# Side-chain recognition between a minibinder and HslJ

The target is the heat-shock protein HslJ from Vibrionaceae.

Target sequence: MNKSVFASVMALFLSACTNTQSVNVSENAAQESQQATMDVTKTNLQHHHWILTKVNGEPVKVVEGFLPPTLEIGEEFTANGHSGCNRYFGQAELEGDQFRVQGMGSTMMACPEPSMELEQLVTDVLSGWSKVTLTENAIMLNGNANNLEFKLQDWVY

Starting minibinder: NKEEKEKEFFKFLFRLYDKVEKKLKKKGDIEKREELIILIFKIIKNFKKGNYKEVMKLFKKLSKEFDVDFFEFFFYFFFN

In silico complex, binder last:
């Protein structure tokens, strides 16, 4: 079977041509990694004060004279903040990367209409299960219908 | 009615919380602020469960530990 010897020689010659084709492309694609992402744990969520900055990827619209909604998670994984013009407290829960606030007690003041819409949207996301993404400076809650992004706002003493 | 009583209770409770919390933030007393938050949450939890004896106990603790006199308002809400 002398034909097999010719195939072996041709294979060695062709292997030199395929050596460099796609390695550089793969290395460049690997540079897209997200370095700011943090583990979603109770410890990493606790003892921070966050302020809402985006709703569904758009800058939050806050009525003049009102503050953006806030989220704080503290001891015993309790949550509190403002959802619009009303204050809330509840029991936060984390299952894997799924987050919700249960047993919420809140004030029920009549807010200006834009603030009331924002309050309902925020309350719906917080009271239902949402997927958490955490970075050094932000928490994102992806709910069934709406997505919220909060930015870290440390206390000033 | 029951819904109106709950609304007035949370209005009172959160007004009290905001007043005490503001003082603690000015002092930079982080530990005492965390204690306040936990106590307020326990009050809400027991109130929603109808555990009013425990709510009264927790309000007494709040009054003592944060030097707040709210007993007249608490008595008014529960006995009217």
């Amino acid at each position: 079977m002398n034909k097999s010897v010719f195939a072996s020689v041709m294979a060695l010659f062709l292997s030199a041509c395929t050596n460099t084709q796609s390695v550089n492309v793969s290395e460049n694609a690997a540079q897209e990694s997200q370095q700011a992402t943090m583990d979603v744990t109770k410890t990493n969520l606790q003892h921070h004060h966050w302020i809402l900055t985006k709703v569904n990827g758009e800058p939050v619209k806050v009525v003049e004279g009102f503050l953006p909604p806030t989220l704080e998670i503290g001891e015993e994984f309790t949550a509190n903040g403002h959802s619009g013009c009303n204050r809330y407290f509840g029991q936060a829960e984390l299952e894997g990367d799924q987050f919700r606030v249960q047993g919420m007690g809140s004030t029920m003041m009549a807010c200006p209409e834009p603030s009331m819409e924002l309050e309902q949207l925020v309350t719906d996301v917080l009271s239902g299960w949402s997927k958490v993404t955490l970075t050094e400076n932000a928490i994102m809650l992806n709910g069934n219908a709406n997505n919220l992004e909060f930015k870290l706002q440390d206390w000033v003493y | 009615n029951k819904e109106e009583k709950e609304k007035e209770f949370f209005k009172f409770l959160f007004r009290l919380y905001d007043k005490v919390e503001k003082k603690l933030k000015k002092k930079g007393d982080i530990e005492k602020r965390e204690e306040l938050i936990i106590l307020i949450f326990k009050i809400i939890k027991n109130f929603k469960k109808g555990n009013y004896k425990e709510v009264m106990k927790l309000f007494k603790k709040l009054s003592k530990e944060f030097d707040v006199d709210f007993f007249e308002f608490f008595f008014y809400f529960f006995f009217n």

All structures and binding effects described here are computed by a model, and none is measured.

## The strand face around target Phe89

The first mutant, D18Y+F41M+I44D, scores far below the starting design. In the starting binder, Asp18 on helix 1 forms a salt bridge with target Arg87. On helix 2, Phe41 rests on target Thr78, Gly90 and Gln91, and Ile44 on target Phe89. The mutant has no reliable pose, so its contacts are unknown. Removing an ion pair and placing a carboxylate beside an aromatic ring are both plausible costs.

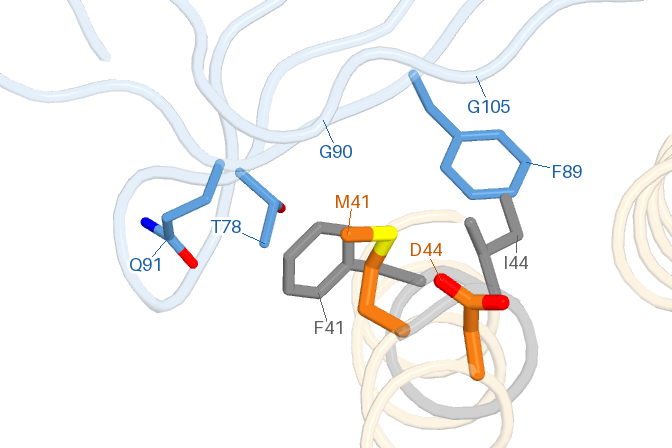
F41M and I44D near target Thr78, Phe89, Gly90 and Gln91, with old side chains in gray, new ones in orange and target residues in blue. Each close-up shows one of several predicted models, with close polar atoms joined by dashes; the text goes by what most predictions agree on, which may be fewer bonds.

With I38V+K64E, computed binding goes up sharply, and this mutant becomes the working design. Val38 lies against target Glu75 and Glu76, as isoleucine did, while position 64 on helix 3 makes no lasting contact in either form. Nearby, binder Lys42 gains a salt bridge with target Glu76, binder Ile37 reaches target Asn80, and binder Phe41 reaches target Phe89. The shorter valine may let helix 2 settle more snugly, although its effect cannot be separated from the distant charge reversal.

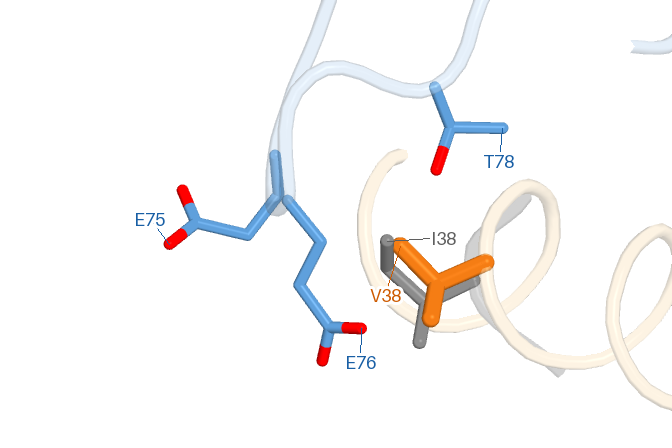
I38V beside target Glu75, Glu76 and Thr78.

## The charged flank and the target's C-terminal loop

D18P+K25D+R33L underperforms the working design by a wide margin in silico, and the model cannot place it with confidence. It removes the salt bridges from binder Asp18 to target Arg87 and from binder Arg33 to target Glu72. It also takes away Lys25, whose long chain lies on target Trp155 and Tyr157. Proline may additionally distort helix 1.

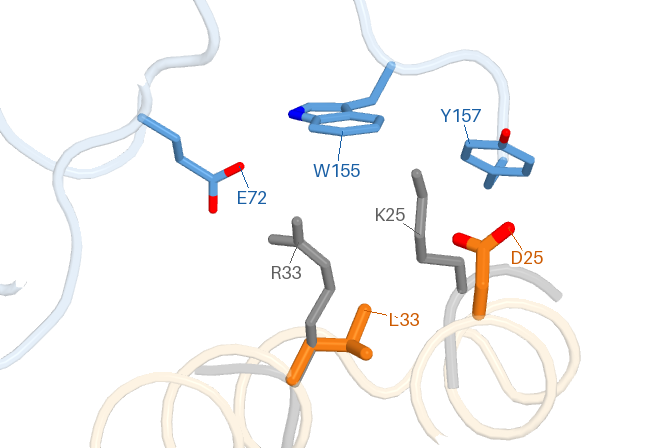
R33L and K25D, laid onto the working design's pose, near target Glu72, Trp155 and Tyr157.

K25I+I37T is likewise expected to reduce affinity greatly. In the working design, Lys25 meets target Trp155 and Tyr157, and Ile37 meets target Asn80 and Phe89; the mutant yields no dependable complex. Lysine offers aromatic rings both a flexible hydrocarbon chain and a positive charge, which isoleucine cannot match. Threonine keeps a branched shape with less nonpolar surface. This pair alone cannot show which replacement matters.

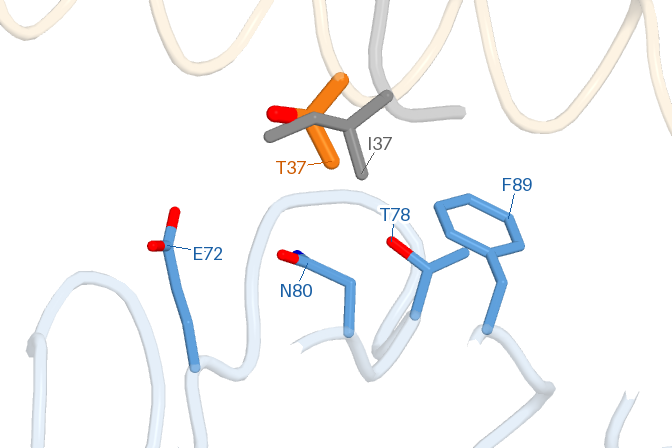
I37T among target Glu72, Thr78, Asn80 and Phe89.

## The glycine surfaces

Computed binding drops steeply for F10S+F41L, again without a trustworthy pose. Both original rings cover target glycines: Phe10 lies on Gly105, and Phe41 on Gly90 and the surrounding Thr78, Phe89 and Gln91. Glycine leaves the backbone exposed as a flat surface that a ring can cover. Serine is probably too small for that role, and leucine may fit its own site poorly.

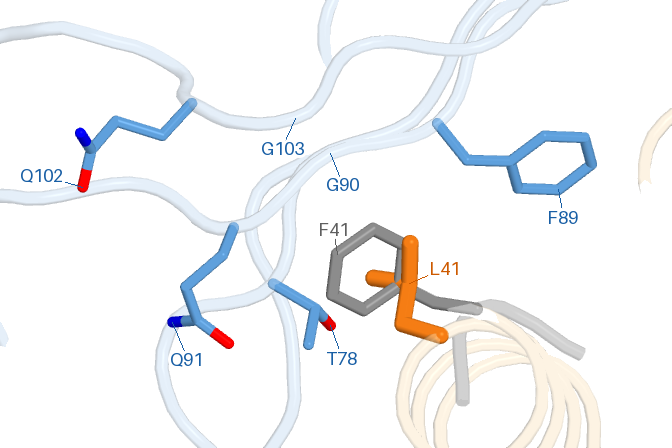
F41L over target Thr78, Phe89, Gly90 and Gln91.

F41V+I44V+K48Q outperforms the working design in silico and takes its place. Val41 retains the phenylalanine's partners, target Thr78, Phe89, Gly90 and Gln91, so a ring is unnecessary here. Val44 only grazes target Phe89, Gly103 and Gly105, where isoleucine sat firmly on Phe89. Gln48 preserves lysine's hydrogen bond to the backbone of target Met104 and adds contact with target Gly103. Smaller side chains may bring helix 2 closer, but the gain belongs to the set.

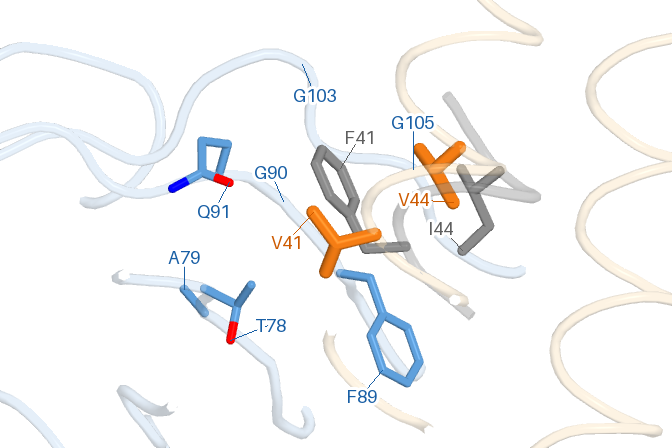
F41V and I44V facing target Thr78, Phe89, Gly90, Gln91, Gly103 and Gly105.

I30K+V41I+M56F is inferior by the score. Ile41 keeps most of valine's contacts but loses target Gln91. Position 30 shifts from target Tyr157 to Trp155, and position 56 on helix 3 stays off the interface. Binder Lys42 loses its salt bridge with target Glu76, while binder Phe14 trades target Gly105 for Tyr88. New contacts, from binder Glu6 to target Met108 and binder Lys25 to target Tyr157, do not compensate. The extra methyl group at 41 may nudge the binder out of its seat.

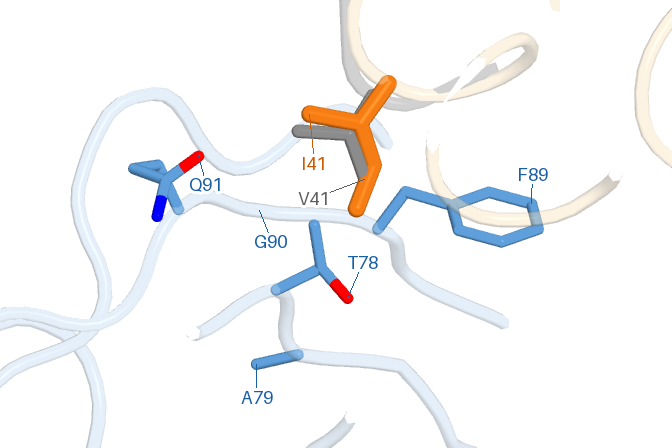
V41I against target Thr78, Phe89, Gly90 and Gln91.

## Helix 1 and the target's Gly105 loop

The mutant F10D+D18A+K42R falls far below the working design in computed binding. Arg42 maintains the salt bridge with target Glu76, which directs suspicion toward helix 1. Asp10 merely brushes target Gly105 and Ser106, where phenylalanine covered Gly105, and Ala18 gives up the ion pair with target Arg87. Binder Lys7 also leaves target Met108, and binder Val41 leaves target Phe89. Positions 10 and 18 have each figured in earlier large losses, suggesting that both help anchor this helix.

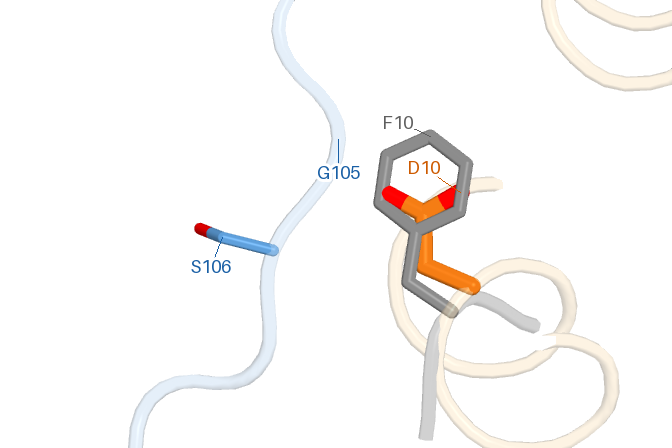
F10D next to target Gly105 and Ser106.

For K7D+F14H+I40Q, the model predicts a large reduction in affinity. Yet Asp7 stays on target Met108 and adds a hydrogen bond to its backbone, and Gln40 still touches target Phe89. Phe14 covered target Phe89, Gly105, Ser106 and Thr107; His14 contacts target Arg87, Tyr88, Phe89 and Thr107 and hydrogen-bonds to the Gly105 backbone. Binder Gln48 loses its bond to target Met104. Polar groups must shed water to enter an interface, and the new bonds probably fail to repay that cost around Phe89.

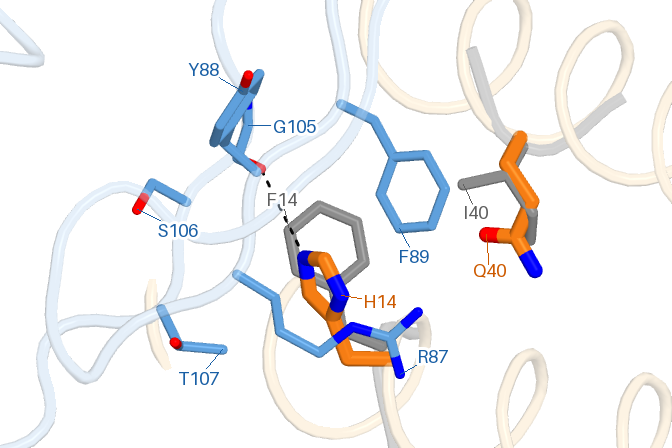
F14H and I40Q near target Arg87, Phe89, Gly105, Ser106 and Thr107.

## Helix 2 along the target strands

K11P+I30Q+V41Q scores level with the working design, which is retained. Pro11 rests on target Thr107, which lysine scarcely reached, and Gln30 keeps isoleucine's contact with target Tyr157. Gln41 loses target Phe89 and Gln91 but stays on Thr78 and Gly90, forming a hydrogen bond to the latter's backbone. Position 41 thus accepts a polar group, perhaps because the strand supplies a partner for it.

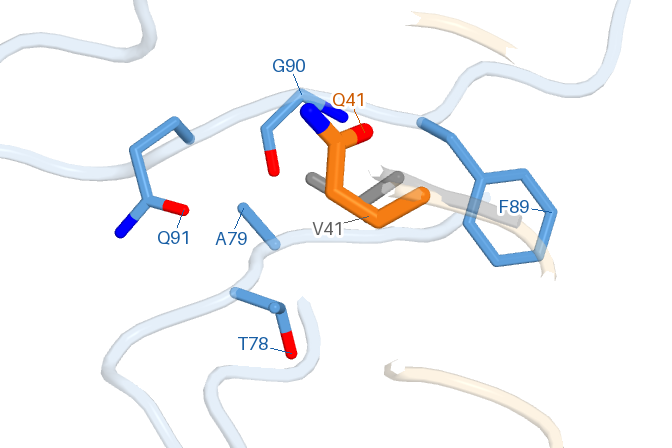
V41Q beside target Thr78, Phe89, Gly90 and Gln91.

I37E+V38R+K42S is markedly inferior by the score, and no convincing pose emerges. The replacements remove Ile37 from target Phe89, Val38 from target Glu75 and Glu76, and the Lys42 salt bridge with Glu76. Arginine might seem suited to those glutamates, but it is bulky for a site that valine fits. Glu37, meanwhile, would bring a negative charge next to the target's aromatic ring and Glu72.

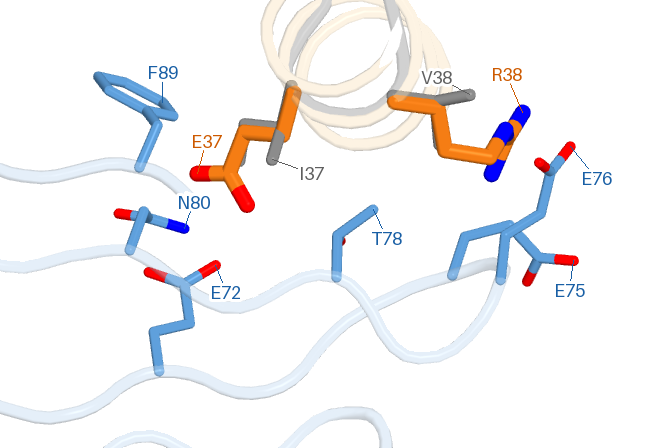
I37E and V38R, overlaid on the working design's pose, near target Glu72, Glu75, Glu76 and Phe89.

Computed binding is essentially unchanged by I30K+I37T+K53L, so it is not adopted. Thr37 keeps target Phe89 and adds Asn80. Lys30 remains on target Tyr157 and hydrogen-bonds to the backbone of target His47, while position 53 has no steady partner before or after. Binder Glu34 shifts its packing from target Glu75 to His47 and Gly74. Since threonine is tolerated here, the earlier K25I+I37T loss more likely reflects position 25, although the surrounding sequence differs.

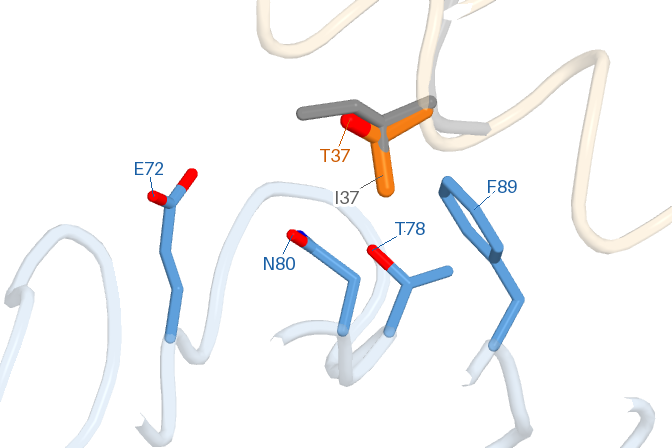
I37T near target Glu72, Thr78, Asn80 and Phe89.

## The two ends of helix 2

E34R+V44L performs about as well as the working design in silico and is also set aside. Glu34 sat near the like charge of target Glu72 while touching target Glu75 and hydrogen-bonding to its backbone. Arg34 instead packs against target His47 and hydrogen-bonds to it. Leu44 makes fuller contact than valine with target Phe89 and Gly105. However, binder Lys42 and Gln48 lose their links to target Glu76 and Met104, so gains and losses may cancel.

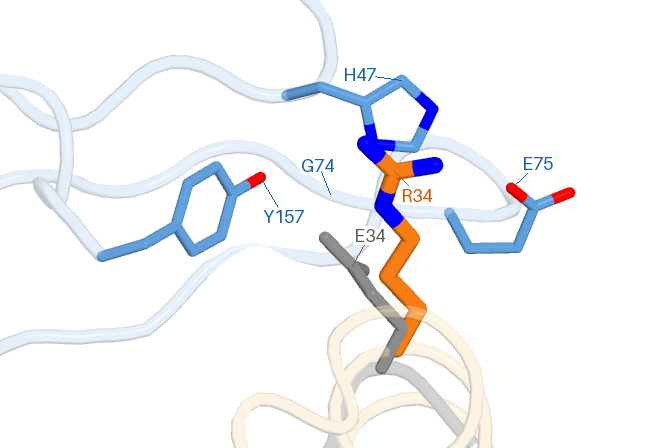
E34R among target His47, Gly74, Glu75 and Tyr157.

E6M+I30K+K45Q is expected to enhance affinity and becomes the new working design. Lys45 had no stable partner, whereas Gln45 hydrogen-bonds to the backbone of target Gln102. Lys30 rests on target Tyr157 as isoleucine did, and position 6 makes no persistent contact in either form. I30K has already appeared in mutants that gained nothing, so the glutamine's new bond is the likeliest explanation, though it is not tested alone.

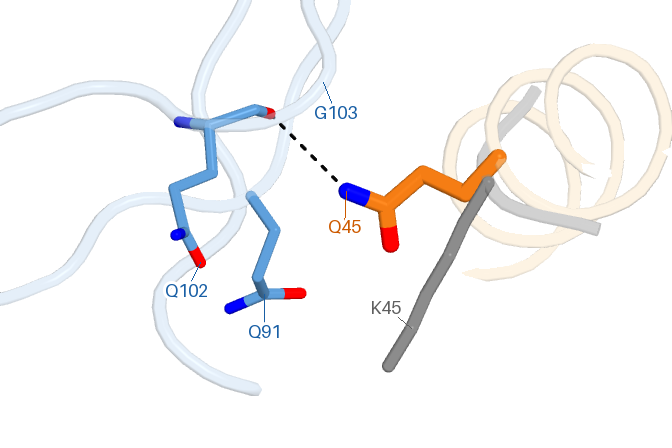
K45Q beside target Gln91, Gln102 and Gly103.

## The binder's aromatic residues near target Arg87

With K7I+F14A+V44S, computed binding goes down. Ile7 preserves lysine's contact with target Met108. Phe14, however, spanned target Arg87, Phe89 and Gly105 through Thr107, and alanine only skims Arg87, Phe89 and Thr107. Ser44 retains just a light touch on target Gly103. Binder Val41 loses target Phe89, and binder Gln48 moves its backbone hydrogen bond from target Met104 to Gly103. Thinner nonpolar cover over Phe89 and the adjoining loop probably explains the decline.

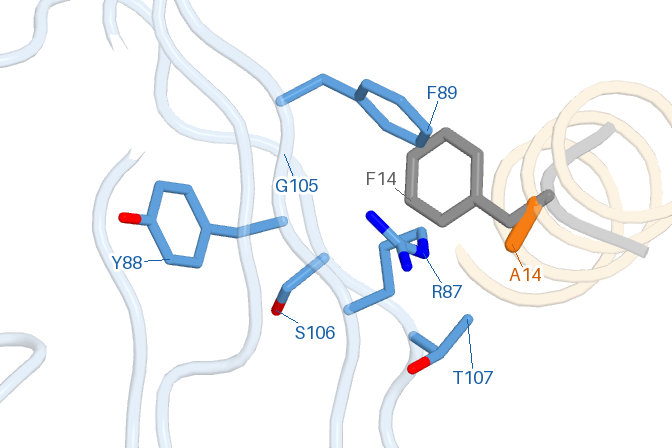
F14A opposite target Arg87, Phe89, Gly105, Ser106 and Thr107.

Y17D+K30F scores below the working design. Tyr17 lay against target Arg87 and Phe89; Asp17 still touches Phe89 and forms a salt bridge with Arg87. Binder Glu21 also pairs with that arginine, but binder Asp18 loses its own bridge, and binder Arg33 now sits near the arginine's like charge. Phe30 fails to keep lysine's contact with target Tyr157. The rearranged ion pairs apparently do not make up for the lost packing.

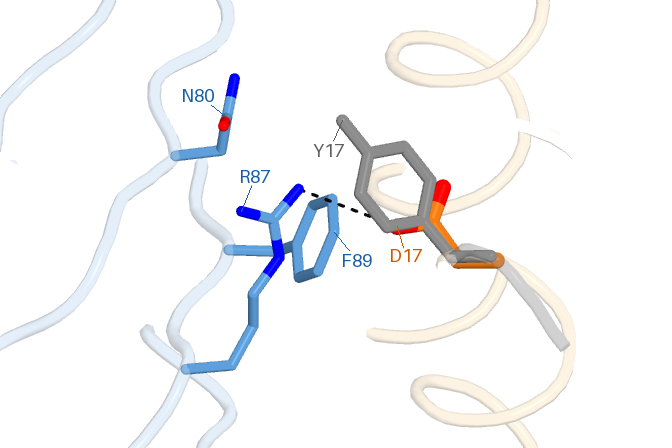
Y17D near target Asn80, Arg87 and Phe89.

## What HslJ asks of a binder

The best design carries E6M+I30K+I38V+F41V+I44V+K45Q+K48Q+K64E. It scores far above the starting design, and its interface is predicted with confidence.

Final sequence: NKEEKMKEFFKFLFRLYDKVEKKLKKKGDKEKREELIVLIVKIVQNFQKGNYKEVMKLFKKLSEEFDVDFFEFFFYFFFN

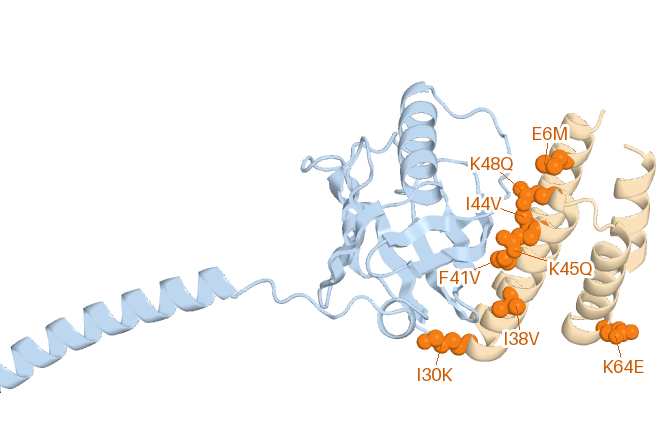
The final complex, with the target in pale blue, the binder in pale orange and side chains that differ from the start as orange spheres.

The predictions favor a largely nonpolar cover over target Phe89 and the Gly105 loop, with the caveat that every replacement was tested alongside others. Helix 1 supplies aromatic rings at binder positions 10, 14 and 17. Helix 2 supplies compact side chains: isoleucine at 37 and 40, and valine at 38, 41 and 44. Threonine at 37, glutamine at 41 and leucine at 44 can be accommodated.

Around this center, the predictions favor binder Asp18, Arg33 and Lys42 paired with target Arg87, Glu72 and Glu76, respectively. Binder Lys25 and Lys30 lie on target Trp155 and Tyr157, and binder Gln45 and Gln48 hydrogen-bond to the backbone of target Gln102 and Met104.

The changes to avoid, judging by computed binding, are shrinking the helix 1 rings or making them more polar, removing Asp18 or Lys25, and placing carboxylates against target Phe89. A new hydrogen bond or salt bridge appears most useful when the existing packing stays intact.